The target was DNA-directed RNA polymerase subunit Rpo5.

Target sequence: MKRFAVQDHELVPEHILLTPEEAQQVLMQYGVEARHLPKIHVTDPVAKEIGAKVGDIIKIKRKSPTAKESIFYRLVID

Starting nanobody, numbered sequentially along the chain: QLQLVESGGGLVQAGGSLRLSCTASGFSITMGWFRQGPGKEREFVASIYTRAGNTYYADSVKGRFTISRDNAKNTLYLQMNSLKSEDTAVYYCAASKSNYFYSVSSYDYWGKGTRVTVSS

Modelled complex:
């Protein structure tokens, strides 16, 4: 299956793989545990592209119509 | 922090070949090559996902340039064949932790660049 022509297109939000240190800082900042985050499967096409592993936390950035960025996090699961 | 060091630039005759290298000091998931010619903005050349291995190329270099990576050495390569005068530029190695790979703004870490001059 071919990936769509990708020029950092708005069809797929930006996915940023956090280091363990960055992930810990995010969890502490928001007062949550990793298990409480929304999930993404390790087999998800974007997770596979970036080489995410089970237990990783992905930061997702999406631009809104008001030019405001929305940021949320997902835990990579099996 | 991730540090990137390019090497391999130089003077080469049109039609010739050159291989650029970029050694990285740390983790990334997307690496790429960009170039900036005289009087131009920095433009995309090629990219690779460091784990999945998928590669992407600007149309102007398809078939002539090959991006590759040695994961054991944490080193990115750009093999440039059939060089043309319009390939003259400073070539920059770039890296990010993002799935985005095309725009300059998608990369967080940059090398200082290596100069390639293609003479007629």
């Amino acid at each position: 299956m071919k990936r769509f022509a990708v020029q950092d297109h708005e069809l797929v939000p930006e996915h940023i793989l956090l280091t363990p240190e960055e992930a810990q800082q995010v969890l502490m900042q928001y007062g949550v545990e990793a298990r409480h985050l929304p999930k993404i499967h390790v087999t998800d096409p974007v997770a596979k592209e970036i080489g995410a592993k089970v237990g990783d936390i992905i930061k997702i950035k999406r631009k809104s119509p008001t030019a405001k960025e929305s940021i949320f996090y997902r835990l990579v699961i099996d | 922090q991730l540090q990137l060091v390019e090497s391999g630039g130089g003077l080469v005759q049109a039609g010739g070949s050159l291989r650029l290298s970029c050694t990285a000091s740390g983790f990334s998931i997307t690496m790429g090559w960009f170039r900036q010619g005289p009087g131009k903005e920095r433009e995309f050349v090629a990219s690779i996902y460091t784990r999945a291995g998928n590669t992407y190329y600007a149309d102007s270099v398809k078939g002539r340039f090959t991006i590759s990576r040695d994961n054991a050495k944490n080193t990115l390569y750009l093999q440039m064949n059939s060089l043309k005068s319009e390939d003259t530029a400073v070539y920059y190695c770039a890296a990010s932790k993002s799935n985005y790979f095309y725009s300059v703004s998608s990369y967080d870490y940059w090398g200082k660049g290596t100069r390639v001059t293609v003479s007629s």

All structures and binding effects described here came from computation, not measurement.

## Variant 1: Y56Q

Binder Tyr56, just past CDR2, had no steady contact with the target. Replacing it with glutamine left predicted binding essentially unchanged, and the starting design was retained. Gln56 also made no lasting contact. Elsewhere, binder Tyr102 met target Val6, while binder residues 100 to 102 lost contacts with target Asp8.

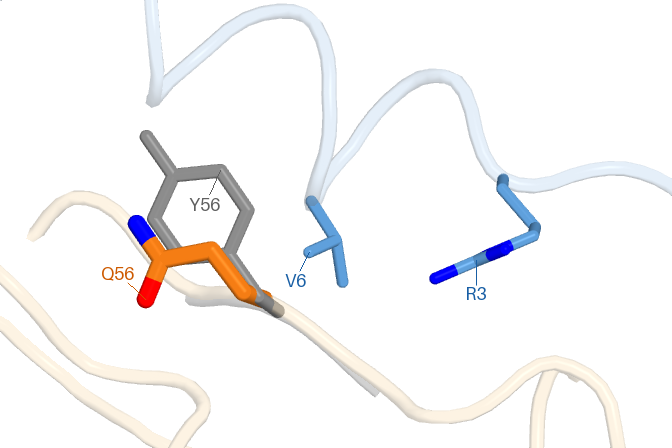
Y56Q, with the old side chain in gray, the new one in orange, and target Arg3 and Val6 in blue. These views use one predicted model apiece and draw its polar contacts as dashes; the text counts only contacts that most of the models share.

## Variant 2: K97N

In CDR3, binder Lys97 formed a backbone-to-backbone hydrogen bond with target Leu17 and a salt bridge with target Glu22. Asparagine here was predicted to boost binding, making this the best design so far. Asn97 kept the backbone bond and gave up the salt bridge. A compact, neutral side chain may have fitted better beside the target strand, although the contacts alone did not explain the gain.

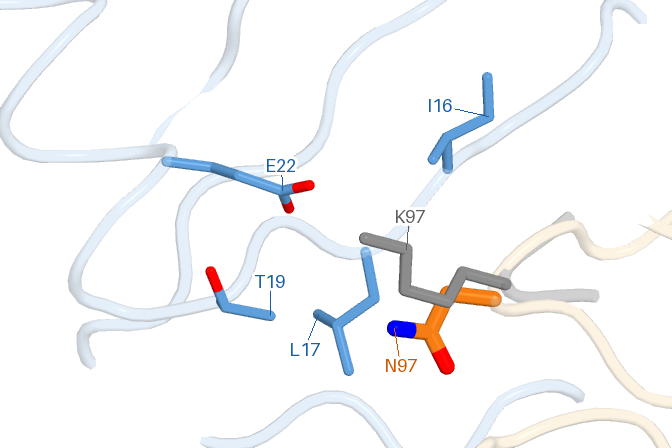
K97N with target Ile16, Leu17, Thr19 and Glu22.

## Variant 3: Y100P

Binder Tyr100, also in CDR3, lay against target Asp8, Pro13 and Glu14 and hydrogen-bonded to the backbone of Val12 and Glu14. The proline variant was predicted to bind far more weakly than the K97N design. It could not be placed reliably on the target. Losing the ring and hydroxyl probably hurt, as may proline's constraint on the backbone.

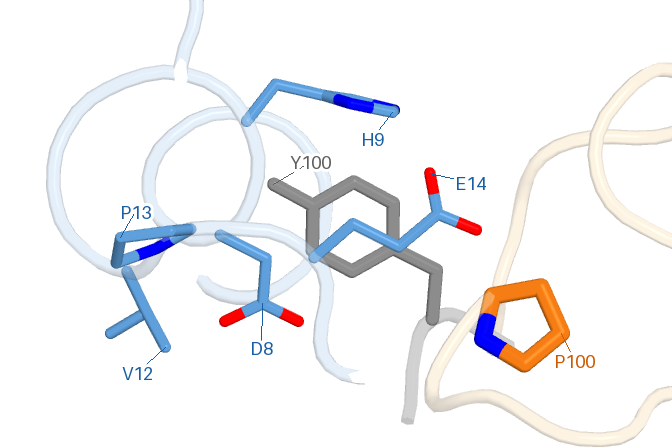
Y100P laid onto the earlier pose, with target Asp8, Val12, Pro13 and Glu14.

## Variant 4: N97D

Aspartate replaced binder Asn97, whose backbone paired with target Leu17. This mutation was predicted to diminish binding sharply, and no dependable complex emerged. Because the two side chains are nearly the same shape, charge was the likely cause: this region of the target already carried acidic Glu14 and Glu22.

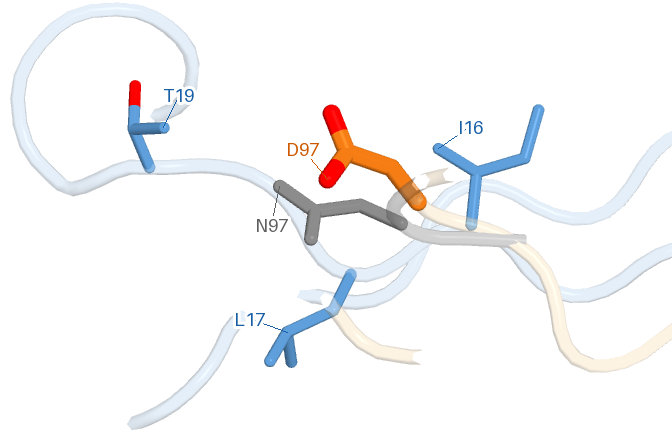
N97D overlaid on the earlier pose, with target Ile16, Leu17 and Thr19.

## Variant 5: S98Q

Binder Ser98 in CDR3 touched target Glu14 and hydrogen-bonded to it. With glutamine there, the nanobody was predicted to bind much more weakly. Its placement was uncertain, but the longer side chain may have lacked room where the loop ran along the target strand.

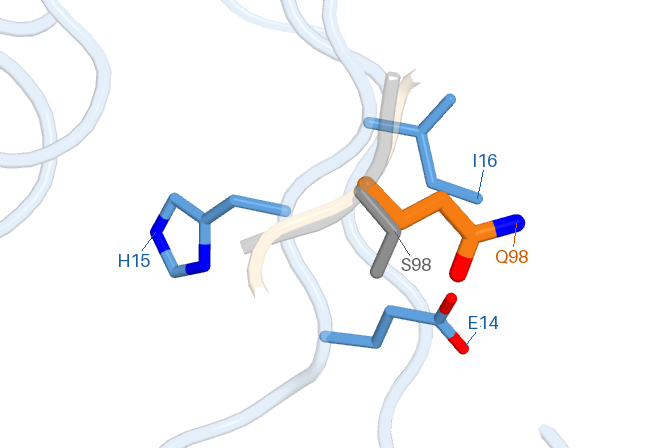
S98Q on the earlier pose, with target Glu14, His15 and Ile16.

## Variant 6: N97E

Binder Asn97, the backbone partner of target Leu17, was changed to glutamate. Predicted binding fell far below that of the best design so far. The model gave no trustworthy contacts, but the result echoed aspartate and suggested that extra length did not make a negative charge acceptable.

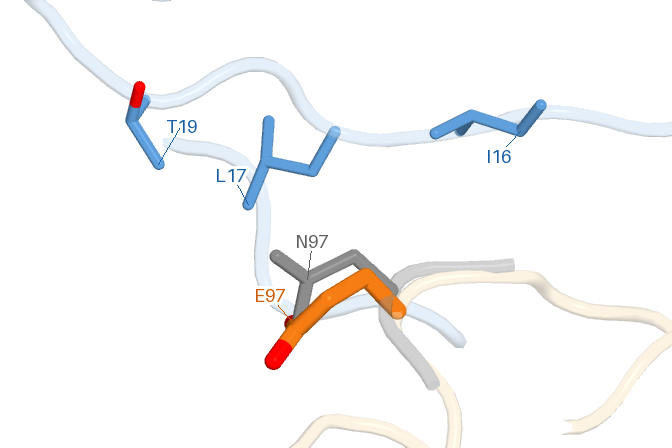
N97E with target Ile16, Leu17 and Thr19.

## Variant 7: Y100S

Serine took the place of binder Tyr100, which contacted target Asp8 and the stretch from Val12 to Glu14. The change was predicted to diminish binding greatly, leaving no well-defined binding mode. Serine retained a hydroxyl, but presumably could match neither the reach of tyrosine nor the surface of its ring.

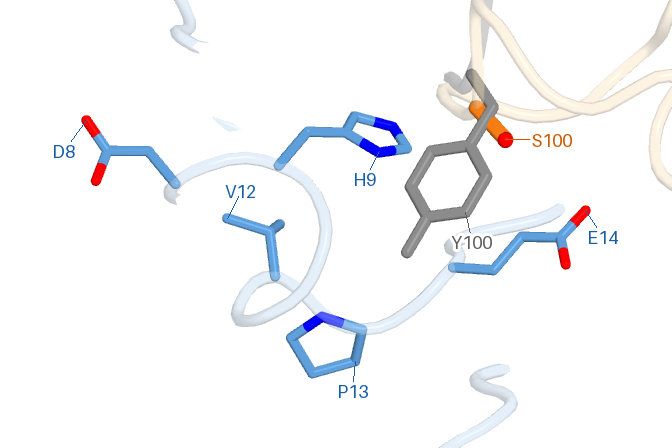
Y100S with target Asp8, Val12, Pro13 and Glu14.

## Variant 8: S106K

Binder Ser106, late in CDR3, made no persistent target contact. The lysine variant was predicted to bind far more weakly and could not be positioned with confidence. No lost contact at this residue explained the result; the long, charged side chain may have disturbed the loop's shape.

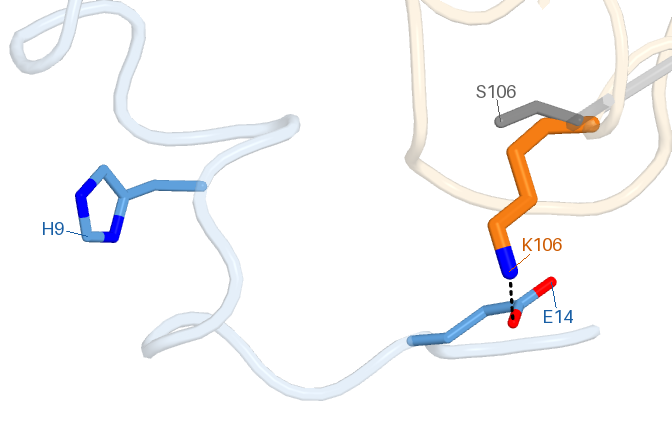
S106K with target His9 and Glu14.

## Variant 9: N97W

Tryptophan was substituted for binder Asn97, at the backbone link to target Leu17. A large loss of binding was predicted, and the arrangement of the complex was unresolved. Since the site had accommodated long, flexible lysine, the width and rigidity of the indole ring were likelier obstacles than length.

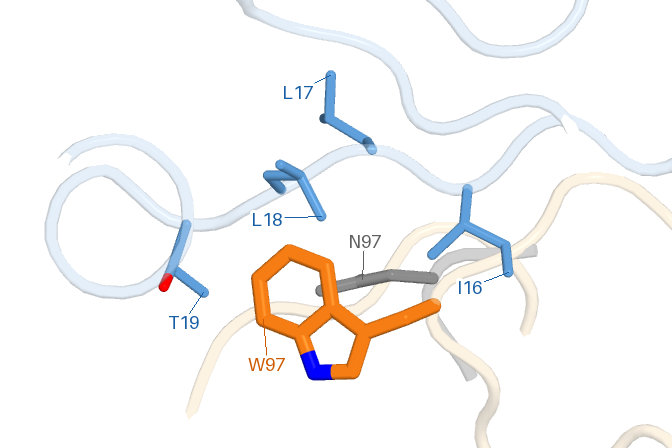
N97W laid onto the earlier pose, with target Ile16 through Thr19.

## Variant 10: S98P

This mutation put proline in place of binder Ser98, a hydrogen-bond partner of target Glu14. It was predicted to diminish binding severely, with no reliable fit to the target. Proline has neither a hydroxyl nor a backbone NH, and it may also have distorted the backbone pairing on either side.

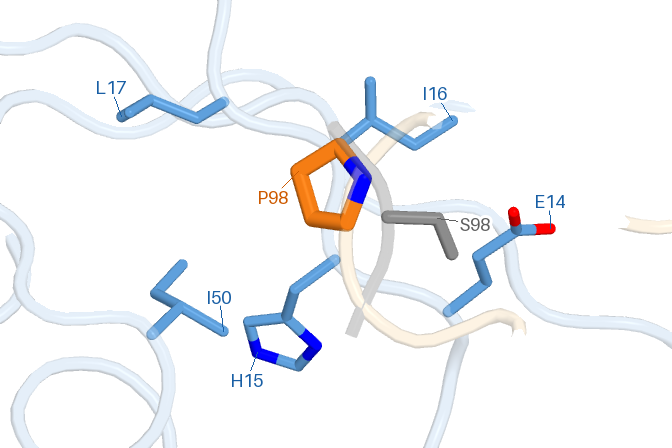
S98P on the earlier pose, with target Glu14 through Leu17 and Ile50.

## Variant 11: R51K

Binder Arg51 in CDR2 hydrogen-bonded to the backbone of target Gly51 and formed a salt bridge with target Asp56. It also rested against Gly51 and the target's like-charged Lys53. With lysine, the design was predicted to bind much more weakly, and its contacts could not be assigned. Positive charge alone was apparently insufficient, perhaps because arginine's branched guanidinium group can engage several partners at once.

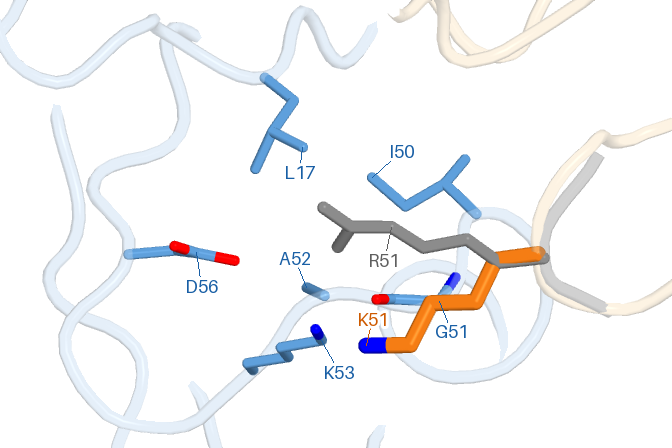
R51K overlaid on the earlier pose, with target Gly51, Lys53 and Asp56.

## Variant 12: S98D

Binder Ser98, hydrogen-bonded to target Glu14, became aspartate. Predicted binding dropped steeply, so the K97N design remained the best so far. No convincing complex was obtained. Repulsion from Glu14 was plausible, though the glutamine and proline results pointed to a broader need for serine's small size and hydroxyl.

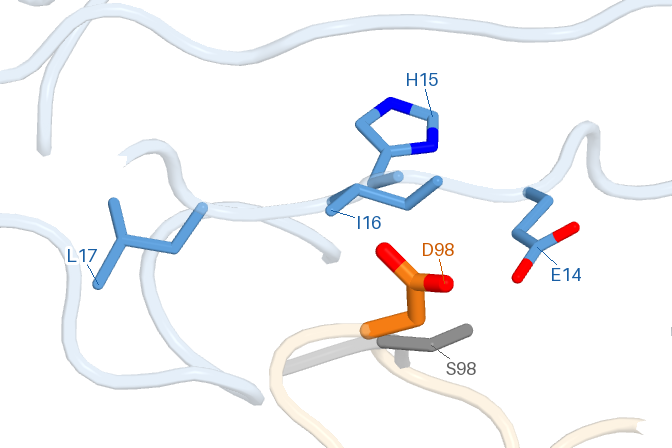
S98D on the earlier pose, with target Glu14 through Leu17.

## Variant 13: I29L

In CDR1, binder Ile29 sat against the hydrophobic target residues Leu17 and Ile50. The leucine variant was predicted to bind more tightly, and I29L was carried forward with K97N. Leu29 kept both partners. Nearby, binder Phe27 gained contact with target Leu17 and binder Tyr49 with target Ile50, while binder Tyr56 formed a hydrogen bond to target Glu49. Binder Ala52 and Tyr102 lost contact with target Glu49 and Ala5, respectively. Moving the side chain's branch point may have let the surrounding residues settle more snugly.

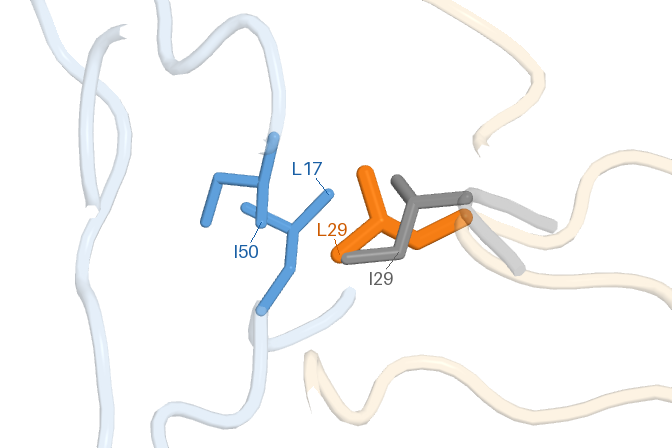
I29L with target Leu17 and Ile50.

## Variant 14: Y100V

In the best design so far, binder Tyr100 touched target Pro13 and Glu14 and hydrogen-bonded to the backbone of Val12 and Glu14. Valine was predicted to diminish binding markedly. Val100 still touched Glu14 but lost Pro13 and the hydrogen bonds. Together with proline and serine, it suggested that the site needed a long aromatic side chain with a polar tip.

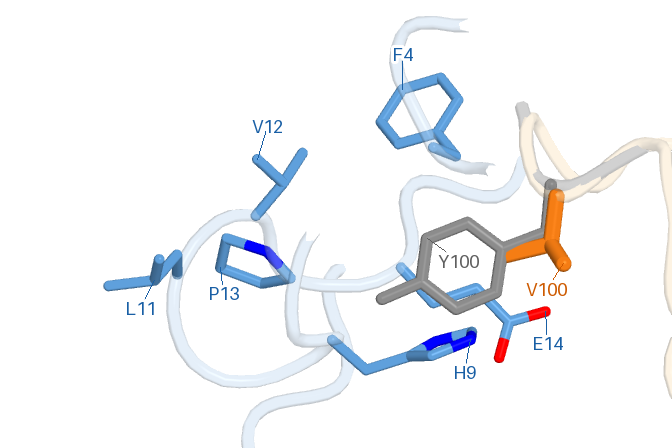
Y100V with target residues including Val12, Pro13 and Glu14.

## Variant 15: Y56D

Binder Tyr56, now hydrogen-bonded to Glu49 on a target helix, was mutated to aspartate. The variant was predicted to bind far more weakly, and its position on the target was uncertain. Aspartate probably traded that bond for charge repulsion. The glutamine tolerated earlier was uncharged and had been tried before the bond appeared.

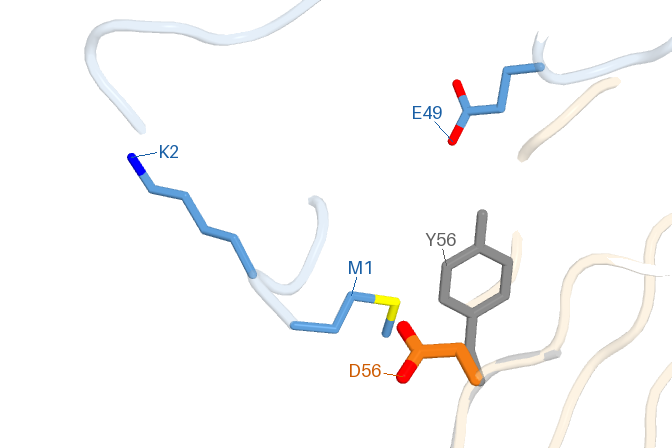
Y56D laid onto the earlier pose, with target Met1, Lys2 and Glu49.

## Variant 16: F101Y

Binder Phe101 in CDR3 had no stable target contact in the best design so far. Adding a hydroxyl to make tyrosine left predicted binding about the same, and the mutation was not kept. Tyr101 reached target Val6, but this contact apparently added little.

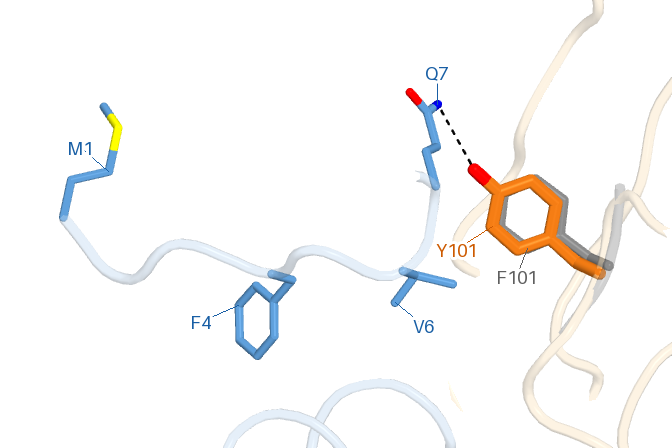
F101Y with target Met1, Phe4, Val6 and Gln7.

## What the target favored

The best design overall was I29L/K97N. It was predicted to bind far more tightly than the starting nanobody, with moderate confidence in the modelled interface.

Final sequence: QLQLVESGGGLVQAGGSLRLSCTASGFSLTMGWFRQGPGKEREFVASIYTRAGNTYYADSVKGRFTISRDNAKNTLYLQMNSLKSEDTAVYYCAASNSNYFYSVSSYDYWGKGTRVTVSS

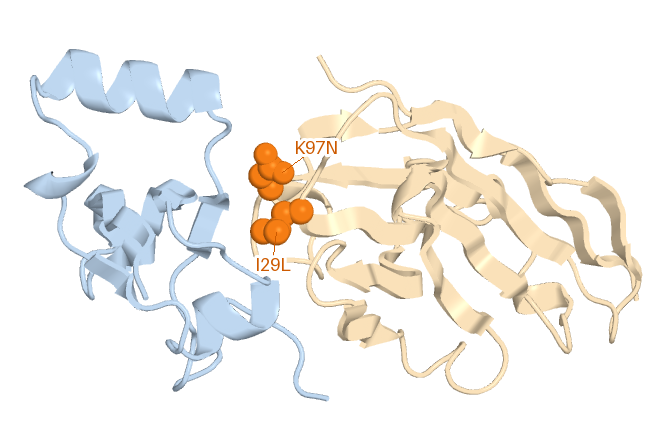
The final complex, with the target in pale blue, the binder in pale orange, and the side chains of binder Leu29 and Asn97 as orange spheres.

The predictions favored a CDR3 that ran along the target strand from Glu14 to Leu17, with binder Asn97 and Asn99 pairing through their backbones with target Leu17 and His15. Within this loop they preferred a compact, neutral amide at 97, a small hydroxyl-bearing residue at 98 beside target Glu14, and tyrosine at 100 against target Pro13 and Glu14.

Alongside the strand, binder Phe27, Leu29 and Tyr49 covered the hydrophobic patch of target Leu17 and Ile50, with leucine preferred to isoleucine at 29. Binder Arg51 and Tyr56 added polar links to target Asp56 and Glu49, respectively. Binder Phe27, Tyr49 and Asn99 were never varied, so their roles rested on modelled contacts alone.

The predictions argued against acidic residues at binder positions 56, 97 and 98, tryptophan at 97, glutamine or proline at 98, small replacements for Tyr100, and lysine at either 51 or 106.